# Mutating a nanobody against a Helicobacter HP0495 family protein

Target, an HP0495 family protein from Helicobacter (possibly one domain of it): MRHIEGKPNIIYPCKWEFRIIGESQERLTTIIQELVQKPYNLIIKNHSSKGRFISMHLDVEVIDETERNSIYSALSSHPEVKMVL

Starting nanobody: QVQLQESGGGLVQAGGSLRLSCAASGTGFIVPRMGWYRQAPGKEREFVATIAFLGGTKYADSVKGRFTISRDNAKNTVYLQMNSLKPEDTAVYYCAVRVLSLSRDSKVYDYWGQGTQVTVSS

Structure prediction before any mutation:
Amino acid sequence: MRHIEGKPNIIYPCKWEFRIIGESQERLTTIIQELVQKPYNLIIKNHSSKGRFISMHLDVEVIDETERNSIYSALSSHPEVKMVL
Amino acid sequence: QVQLQESGGGLVQAGGSLRLSCAASGTGFIVPRMGWYRQAPGKEREFVATIAFLGGTKYADSVKGRFTISRDNAKNTVYLQMNSLKPEDTAVYYCAVRVLSLSRDSKVYDYWGQGTQVTVSS
Repeated sequence: MRHIEGKPNIIYPCKWEFRIIGESQERLTTIIQELVQKPYNLIIKNHSSKGRFISMHLDVEVIDETERNSIYSALSSHPEVKMVL
Repeated sequence: QVQLQESGGGLVQAGGSLRLSCAASGTGFIVPRMGWYRQAPGKEREFVATIAFLGGTKYADSVKGRFTISRDNAKNTVYLQMNSLKPEDTAVYYCAVRVLSLSRDSKVYDYWGQGTQVTVSS
């Protein structure tokens, strides 16, 4: 969730971090590779809780707010992606 | 299952235009990438253009500036606007799509259309 009111302006292009939550590292990695079709860095949080979910951090340069929102929407479109922060 | 329906081929004089369409229909998938390839008689199939889910495009050098690829994500349809056509563009044009299954397995598949003939007369 993003605050609109009173936030500092984001200067683009910039590096943006998406936090992606799901149940399977393999399935999340495939989805990210297929839907995020530009260079990125992906970090898998293997030391997070040993529960049902896995957290992955996706670092990608975004050129403007439209591109950032498009990546968010693409990732959120797959049911195996349980949350995108 | 994915079903592909191509249209828009035909005969056109040099300098003319054609618009190809390819619709990917069915349920249970997203289409991360769509594109066009072509094959002239006696030649290998060659890349023409591709478009990603987020809108990024890539073109073969031989068609840059003359062809424009686009897609409608709501219809899972890819288009190829071909302008300033030359006899060298004569080929069978194949739609190619990559699908990502919405099932738990999240598998990726590649599908090819049956092809549509484009003939450019001089």

The site combined nonpolar helix residues of the target (I31, L35, I71, A74) with the acidic E34 and loops around Q37 and H78. All three of the binder's CDR loops reached it. Residues are numbered sequentially along each chain, not by an antibody scheme. Every structure and outcome here was computed; none was measured.

## Candidate 1: R98L

Binder R98, in CDR3, formed a salt bridge with target E34. Per the model, binding after R98L moved sharply downward relative to the starting design. No reliable pose emerged. Leucine is shorter and uncharged, so losing the charge pair was the likely cause.

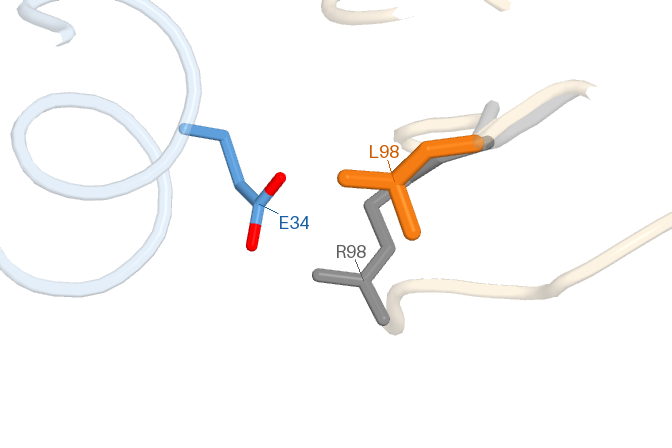
R98L laid onto the earlier design's pose near target E34, with the old side chain gray, the new one orange and target residues blue. Here and below, any dashes link polar atoms that lie close in one sampled model; the text counts only contacts that most of the models share.

## Candidate 2: I30T, R33Y and R104Y

In CDR1, I30 grazed target L35, S77 and H78, and R33 grazed Q37. In CDR3, R104 paired with target E23 and lay against R27, sharing a backbone hydrogen bond with it. Relative to the incumbent, still the starting design, the triple mutant probably bound far worse. The model could not settle on a pose, and the three mutations' effects could not be separated.

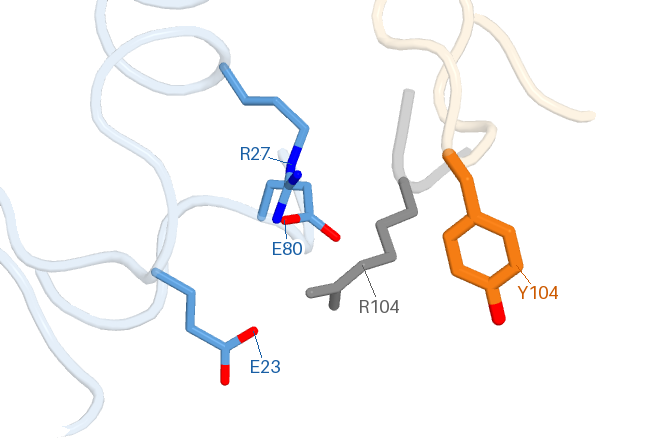
R104Y laid onto the earlier pose, with target E23, R27 and E80.

## Candidate 3: S101L

S101 in CDR3 made a backbone hydrogen bond to target H78. For binding the target, S101L was predicted to be beneficial, and it was carried forward.

Leucine kept that bond, and the changes appeared elsewhere. Binder I30 now packed against target A74, F53 met target S70, and R33 hydrogen-bonded to target Q37. Binder P32 left L35, L54 left S70, and R104 moved away from the like-charged R27. The leucine may have acted indirectly, by shifting how the loops sat.

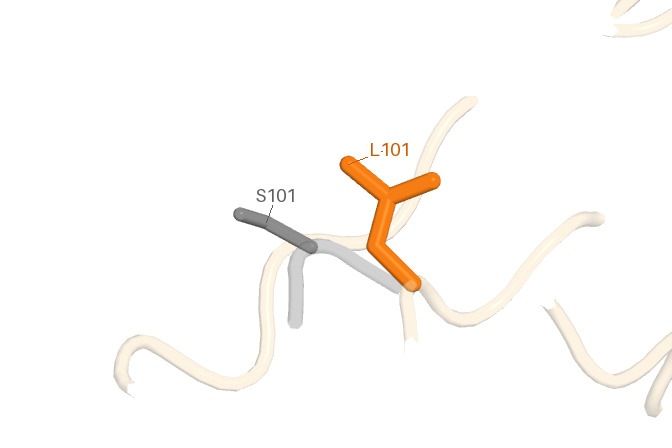
S101L, with no target residue near enough to draw.

## Candidate 4: I30V, R33S and D105E

Binder I30 rested on target L35 and A74, R33 hydrogen-bonded to Q37, and D105 in CDR3 brushed R27 and E80. The complex bearing all three mutations was predicted to be looser than the incumbent's. V30 only skimmed L35, S33 lost the hydrogen bond, and E105 stayed peripheral. The shortened CDR1 side chains were plausible causes, though neither was isolated.

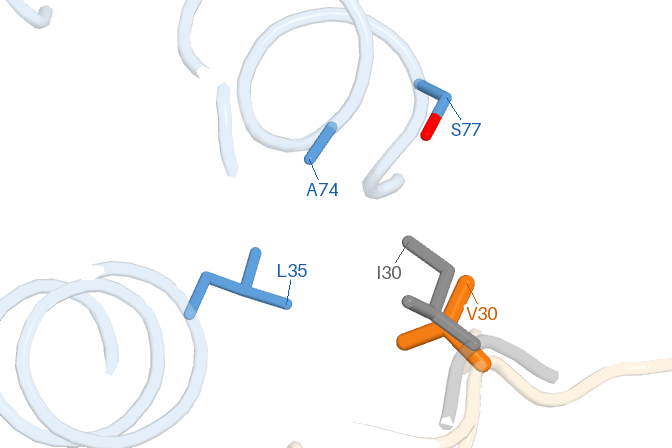
I30V with target L35, A74 and S77.

## Candidate 5: S106Y

S106 in CDR3 sat against target I31. Modelled binding after S106Y fell far below the incumbent's. There was no dependable pose to inspect, but a tyrosine ring may have been too large for the space serine occupied.

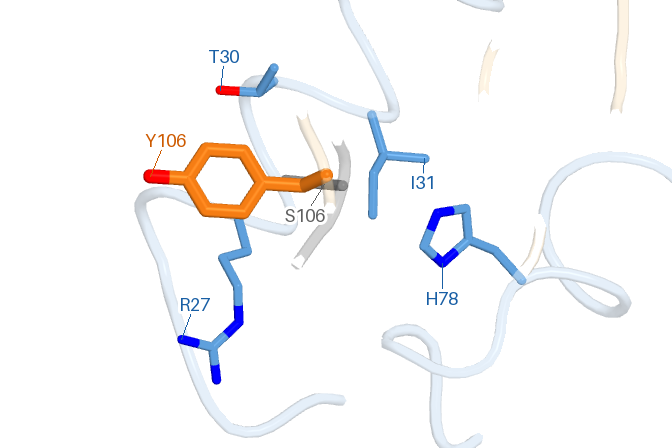
S106Y with target R27, T30, I31 and H78.

## Candidate 6: L54R, L102E and D105I

L54 in CDR2 packed against target K38 and I71. In CDR3, L102 covered target H78 and P79, while D105 brushed R27 and E80. Relative to the incumbent, this combination was expected to bind far worse, and its placement was uncertain. Putting charges in place of two packed leucines was a likely cost, although no single mutation could be blamed.

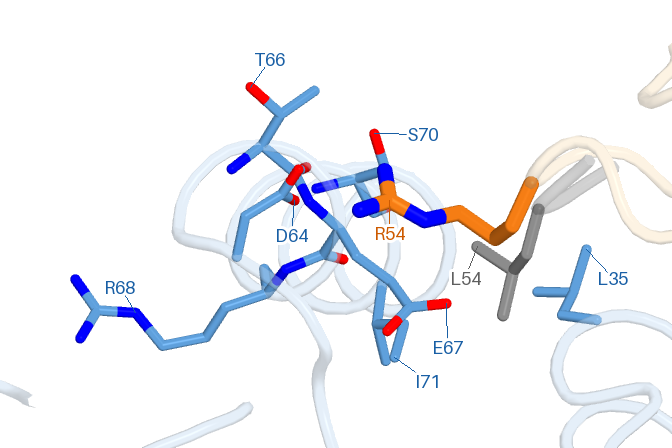
L54R laid onto the earlier pose, with target L35, D64, T66, E67, R68, S70 and I71.

## Candidate 7: R104K

In the incumbent, binder R104 lay near another positive charge, target K82. As far as predicted binding went, R104K was about neutral, and it was not kept. Lysine sat beside K82 too, presumably leaving any repulsion in place.

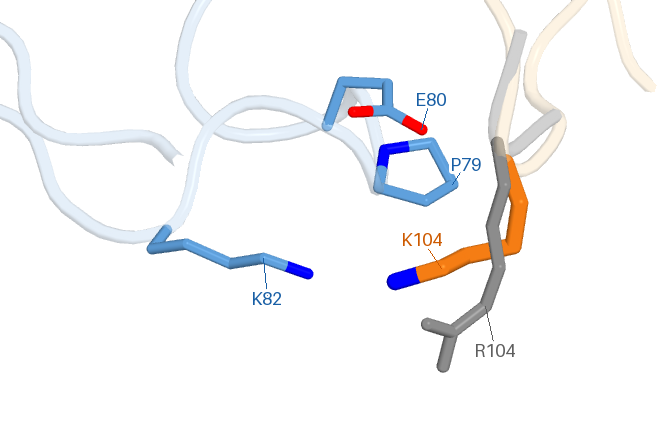
R104K with target P79, E80 and K82.

## Candidate 8: L100I

L100 in CDR3 nestled against target L35 and H78. The modelled complex bearing L100I was likely looser than the incumbent's.

Isoleucine packed against target E34 instead, and binder P32 lost its backbone hydrogen bond to Q37. Binder F53 gained L35, while R104 paired with E80 but approached the positive R27. Branching nearer the backbone probably kept isoleucine from filling leucine's niche.

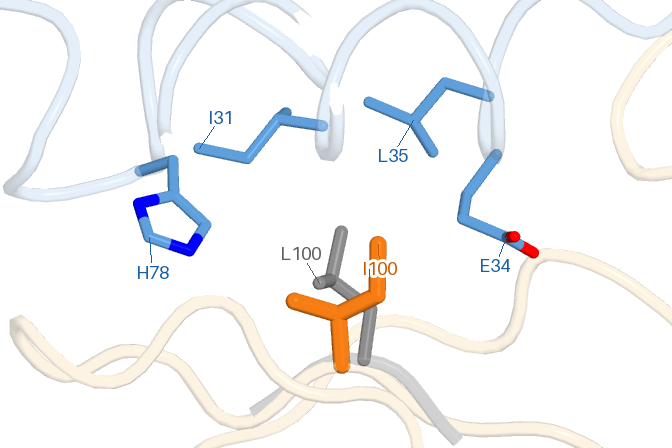
L100I with target I31, E34, L35 and H78.

## Candidate 9: D105H

Binder D105 made only glancing contact with target R27 and E80. Per the model, binding after D105H moved neither appreciably up nor down, so the incumbent stood. Histidine touched the same residues just as lightly, suggesting that the negative charge mattered little.

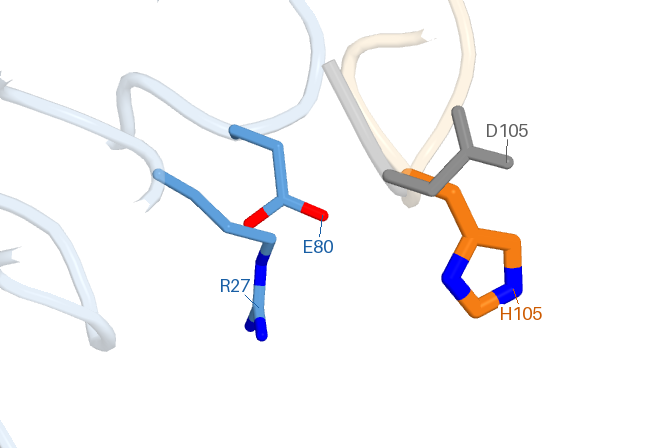
D105H with target R27 and E80.

## Candidate 10: L54E

Binder L54 lay against target K38 and I71. Relative to the incumbent, L54E was predicted to bind far worse. No credible pose resulted. Glutamate could in principle pair with K38, but losing nonpolar packing against I71 probably outweighed any such attraction.

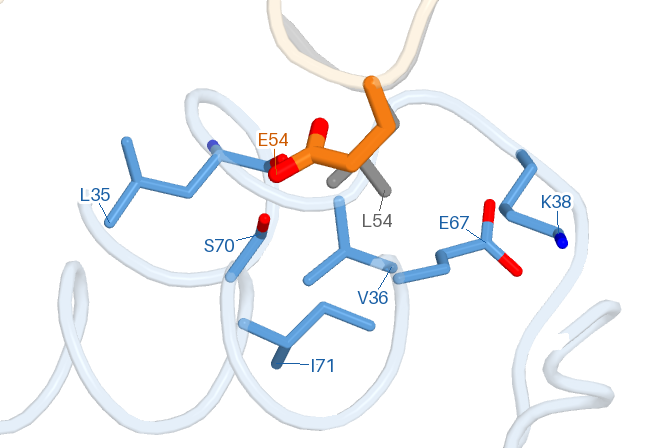
L54E laid onto the earlier pose, with target L35, V36, K38, E67, S70 and I71.

## Candidate 11: R33Y

Binder R33 hydrogen-bonded to target Q37. For computed binding, R33Y alone was strongly detrimental compared with the incumbent, and it left the pose unresolved. A rigid ring probably could not reproduce arginine's flexible reach. This mutation may also have contributed to the result of candidate 2.

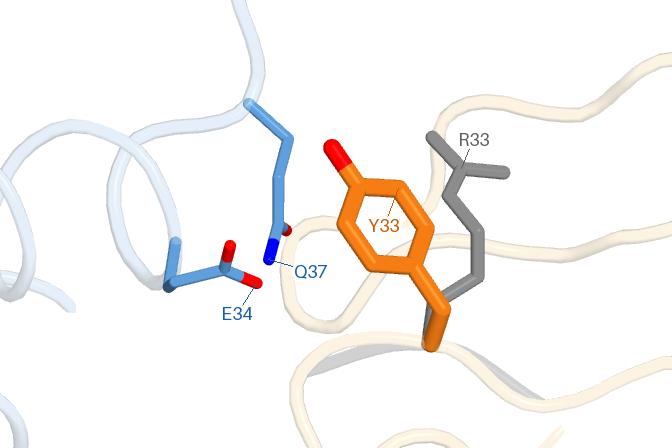
R33Y with target E34 and Q37.

## Candidate 12: F53Y

F53 in CDR2 rested on target S70 and A74. The complex bearing F53Y was modelled as looser than the incumbent's. Tyrosine retained A74 but lost S70, perhaps because its added hydroxyl fitted poorly against the helix and displaced the ring.

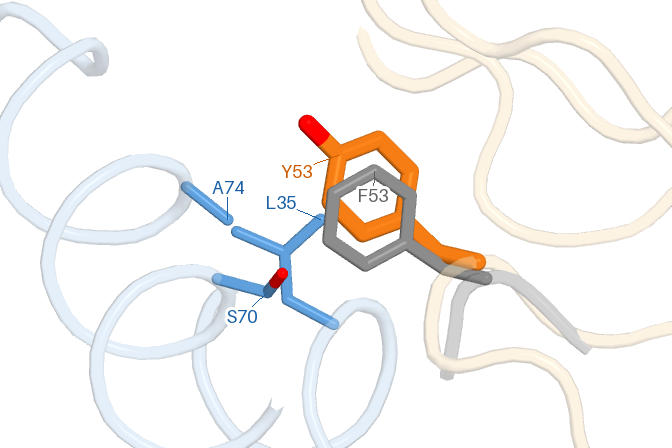
F53Y with target L35, S70 and A74.

## Candidate 13: D105P

Binder D105 still only brushed target R27 and E80. Per the model, binding after D105P moved upward, and this candidate became the incumbent.

Proline itself hardly touched the target, but neighboring R104 gained packing against target P79 and E80, despite nearing R27. Since histidine had removed the charge without benefit, proline's restriction of the backbone was the likelier explanation.

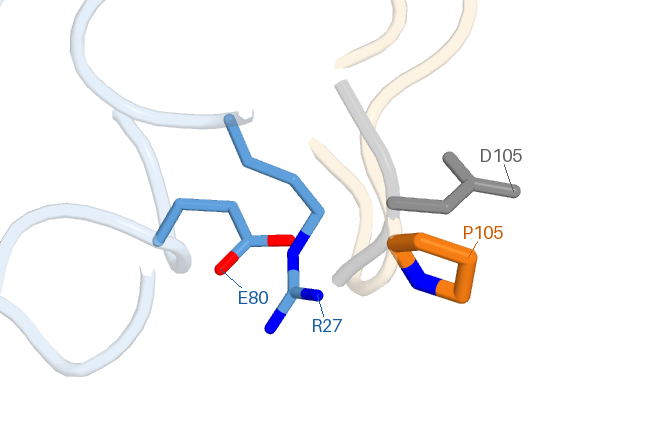
D105P with target R27 and E80.

## Candidate 14: R33N

Binder R33 still hydrogen-bonded to target Q37. Relative to the incumbent, R33N was expected to bind far worse, and no trustworthy pose was found. Asparagine can form hydrogen bonds but may have been too short here. The contacts did not explain why candidate 4, with the still shorter serine, had suffered less.

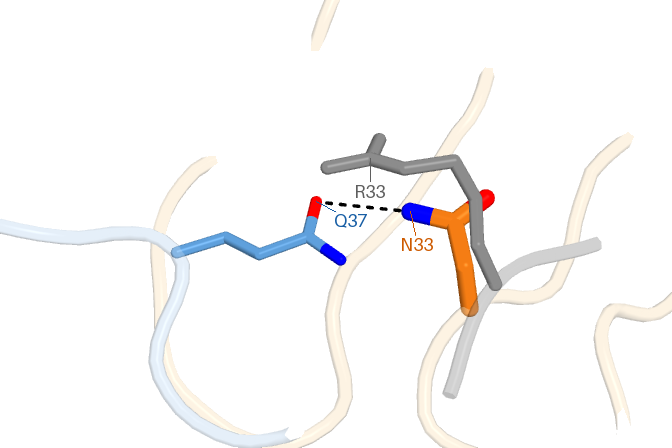
R33N with target Q37.

## Candidate 15: L54F

Binder L54 now sat among target K38, E67 and I71. For predicted binding, L54F was severely detrimental compared with the incumbent. The binder could not be placed reliably. Together with the charged replacements, this suggested that the position needed leucine's size and shape as well as its nonpolar character.

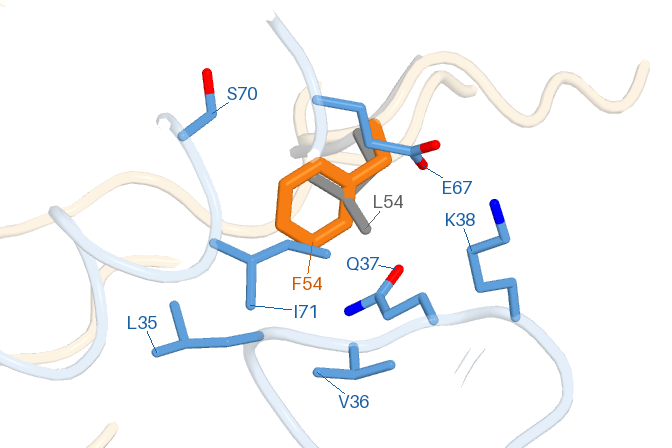
L54F with target L35, V36, Q37, K38, E67, S70 and I71.

## Candidate 16: S106T

Binder S106 touched target I31, hydrogen-bonded to H78 and made a backbone hydrogen bond to E80. The complex bearing S106T was predicted to be tighter than the incumbent's, and the mutation was kept.

Threonine preserved those contacts and added packing against H78 and E80. Binder F53, L100 and P105 gained packing against target L35, E34 and R27, respectively, while L54 lost K38. The extra methyl probably filled a gap too small for tyrosine while leaving the hydroxyl in place.

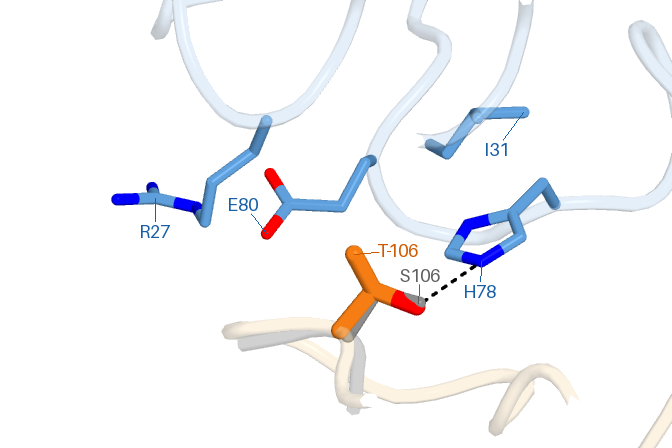
S106T with target R27, I31, H78 and E80.

## Candidate 17: A52T

A52 in CDR2 lay against target Q37. Modelled binding after A52T stayed roughly level, and the incumbent was retained. Threonine also packed against Q37, so the extra bulk seemed to be tolerated without adding anything.

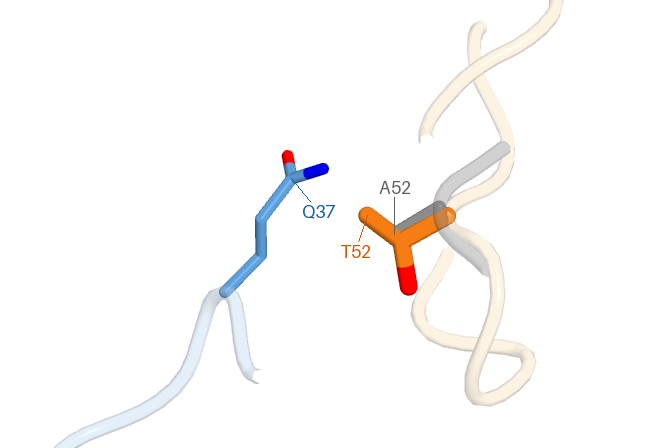
A52T with target Q37.

## Candidate 18: P32V, A52T and R104I

P32 in CDR1 packed against target E34 and made a backbone hydrogen bond to Q37, which binder A52 also touched. Binder R104 formed a salt bridge with target E23 and rested on P79 and E80. Relative to the incumbent, the triple mutant was predicted to bind better, and all three mutations were kept.

V32, T52 and I104 retained their predecessors' packing, but the hydrogen bond and salt bridge disappeared, as did binder L100's contact with E34. These contacts did not explain the gain. A52T alone had been neutral, pointing to the other mutations or to the combination.

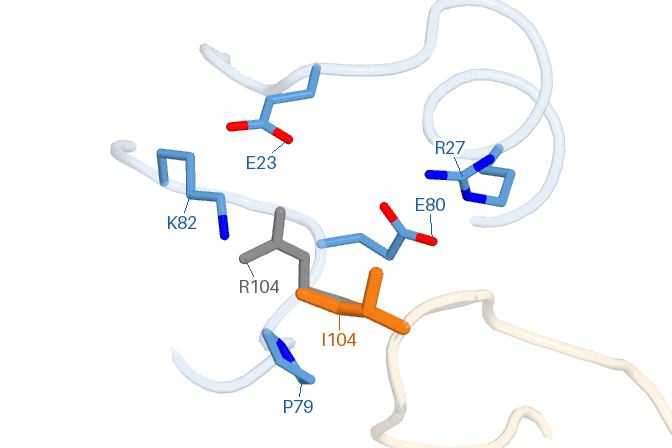
R104I with target E23, R27, P79, E80 and K82.

## The resulting design

Candidate 18 was the best overall, carrying P32V, A52T, S101L, R104I, D105P and S106T. Its interface was modelled with confidence, and its predicted binding was far better than the starting design's.

Final sequence: QVQLQESGGGLVQAGGSLRLSCAASGTGFIVVRMGWYRQAPGKEREFVATITFLGGTKYADSVKGRFTISRDNAKNTVYLQMNSLKPEDTAVYYCAVRVLLLSIPTKVYDYWGQGTQVTVSS

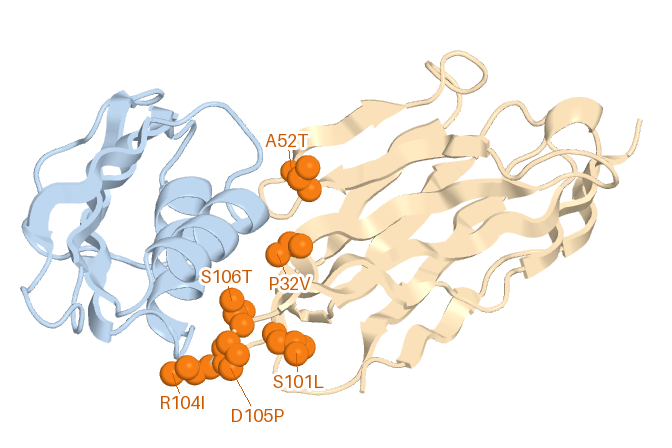
The whole final complex, with the target pale blue, the binder pale orange and side chains that differ from the start as orange spheres.

## What this target wants from a binder

The predictions favored closely fitted nonpolar side chains: binder I30 and F53 over target L35 and A74, L54 against I71, and L100 among I31, L35 and H78. Even conservative replacements at binder positions 53, 54 and 100 lowered predicted binding.

Around the target's H78–E80 loop, they favored a small hydroxyl-bearing threonine at binder position 106, proline at 105 and leucine at 101, the last two probably for loop shape. Binder L102 and I104 packed against this loop, though their separate contributions were not established.

The predictions also favored arginine at binder position 98, paired with target E34, and at 33, although that residue's hydrogen bond to Q37 was not among the final contacts. They argued against replacing either arginine, putting a charge or an aromatic ring at 54, or placing a bulky side chain at 106.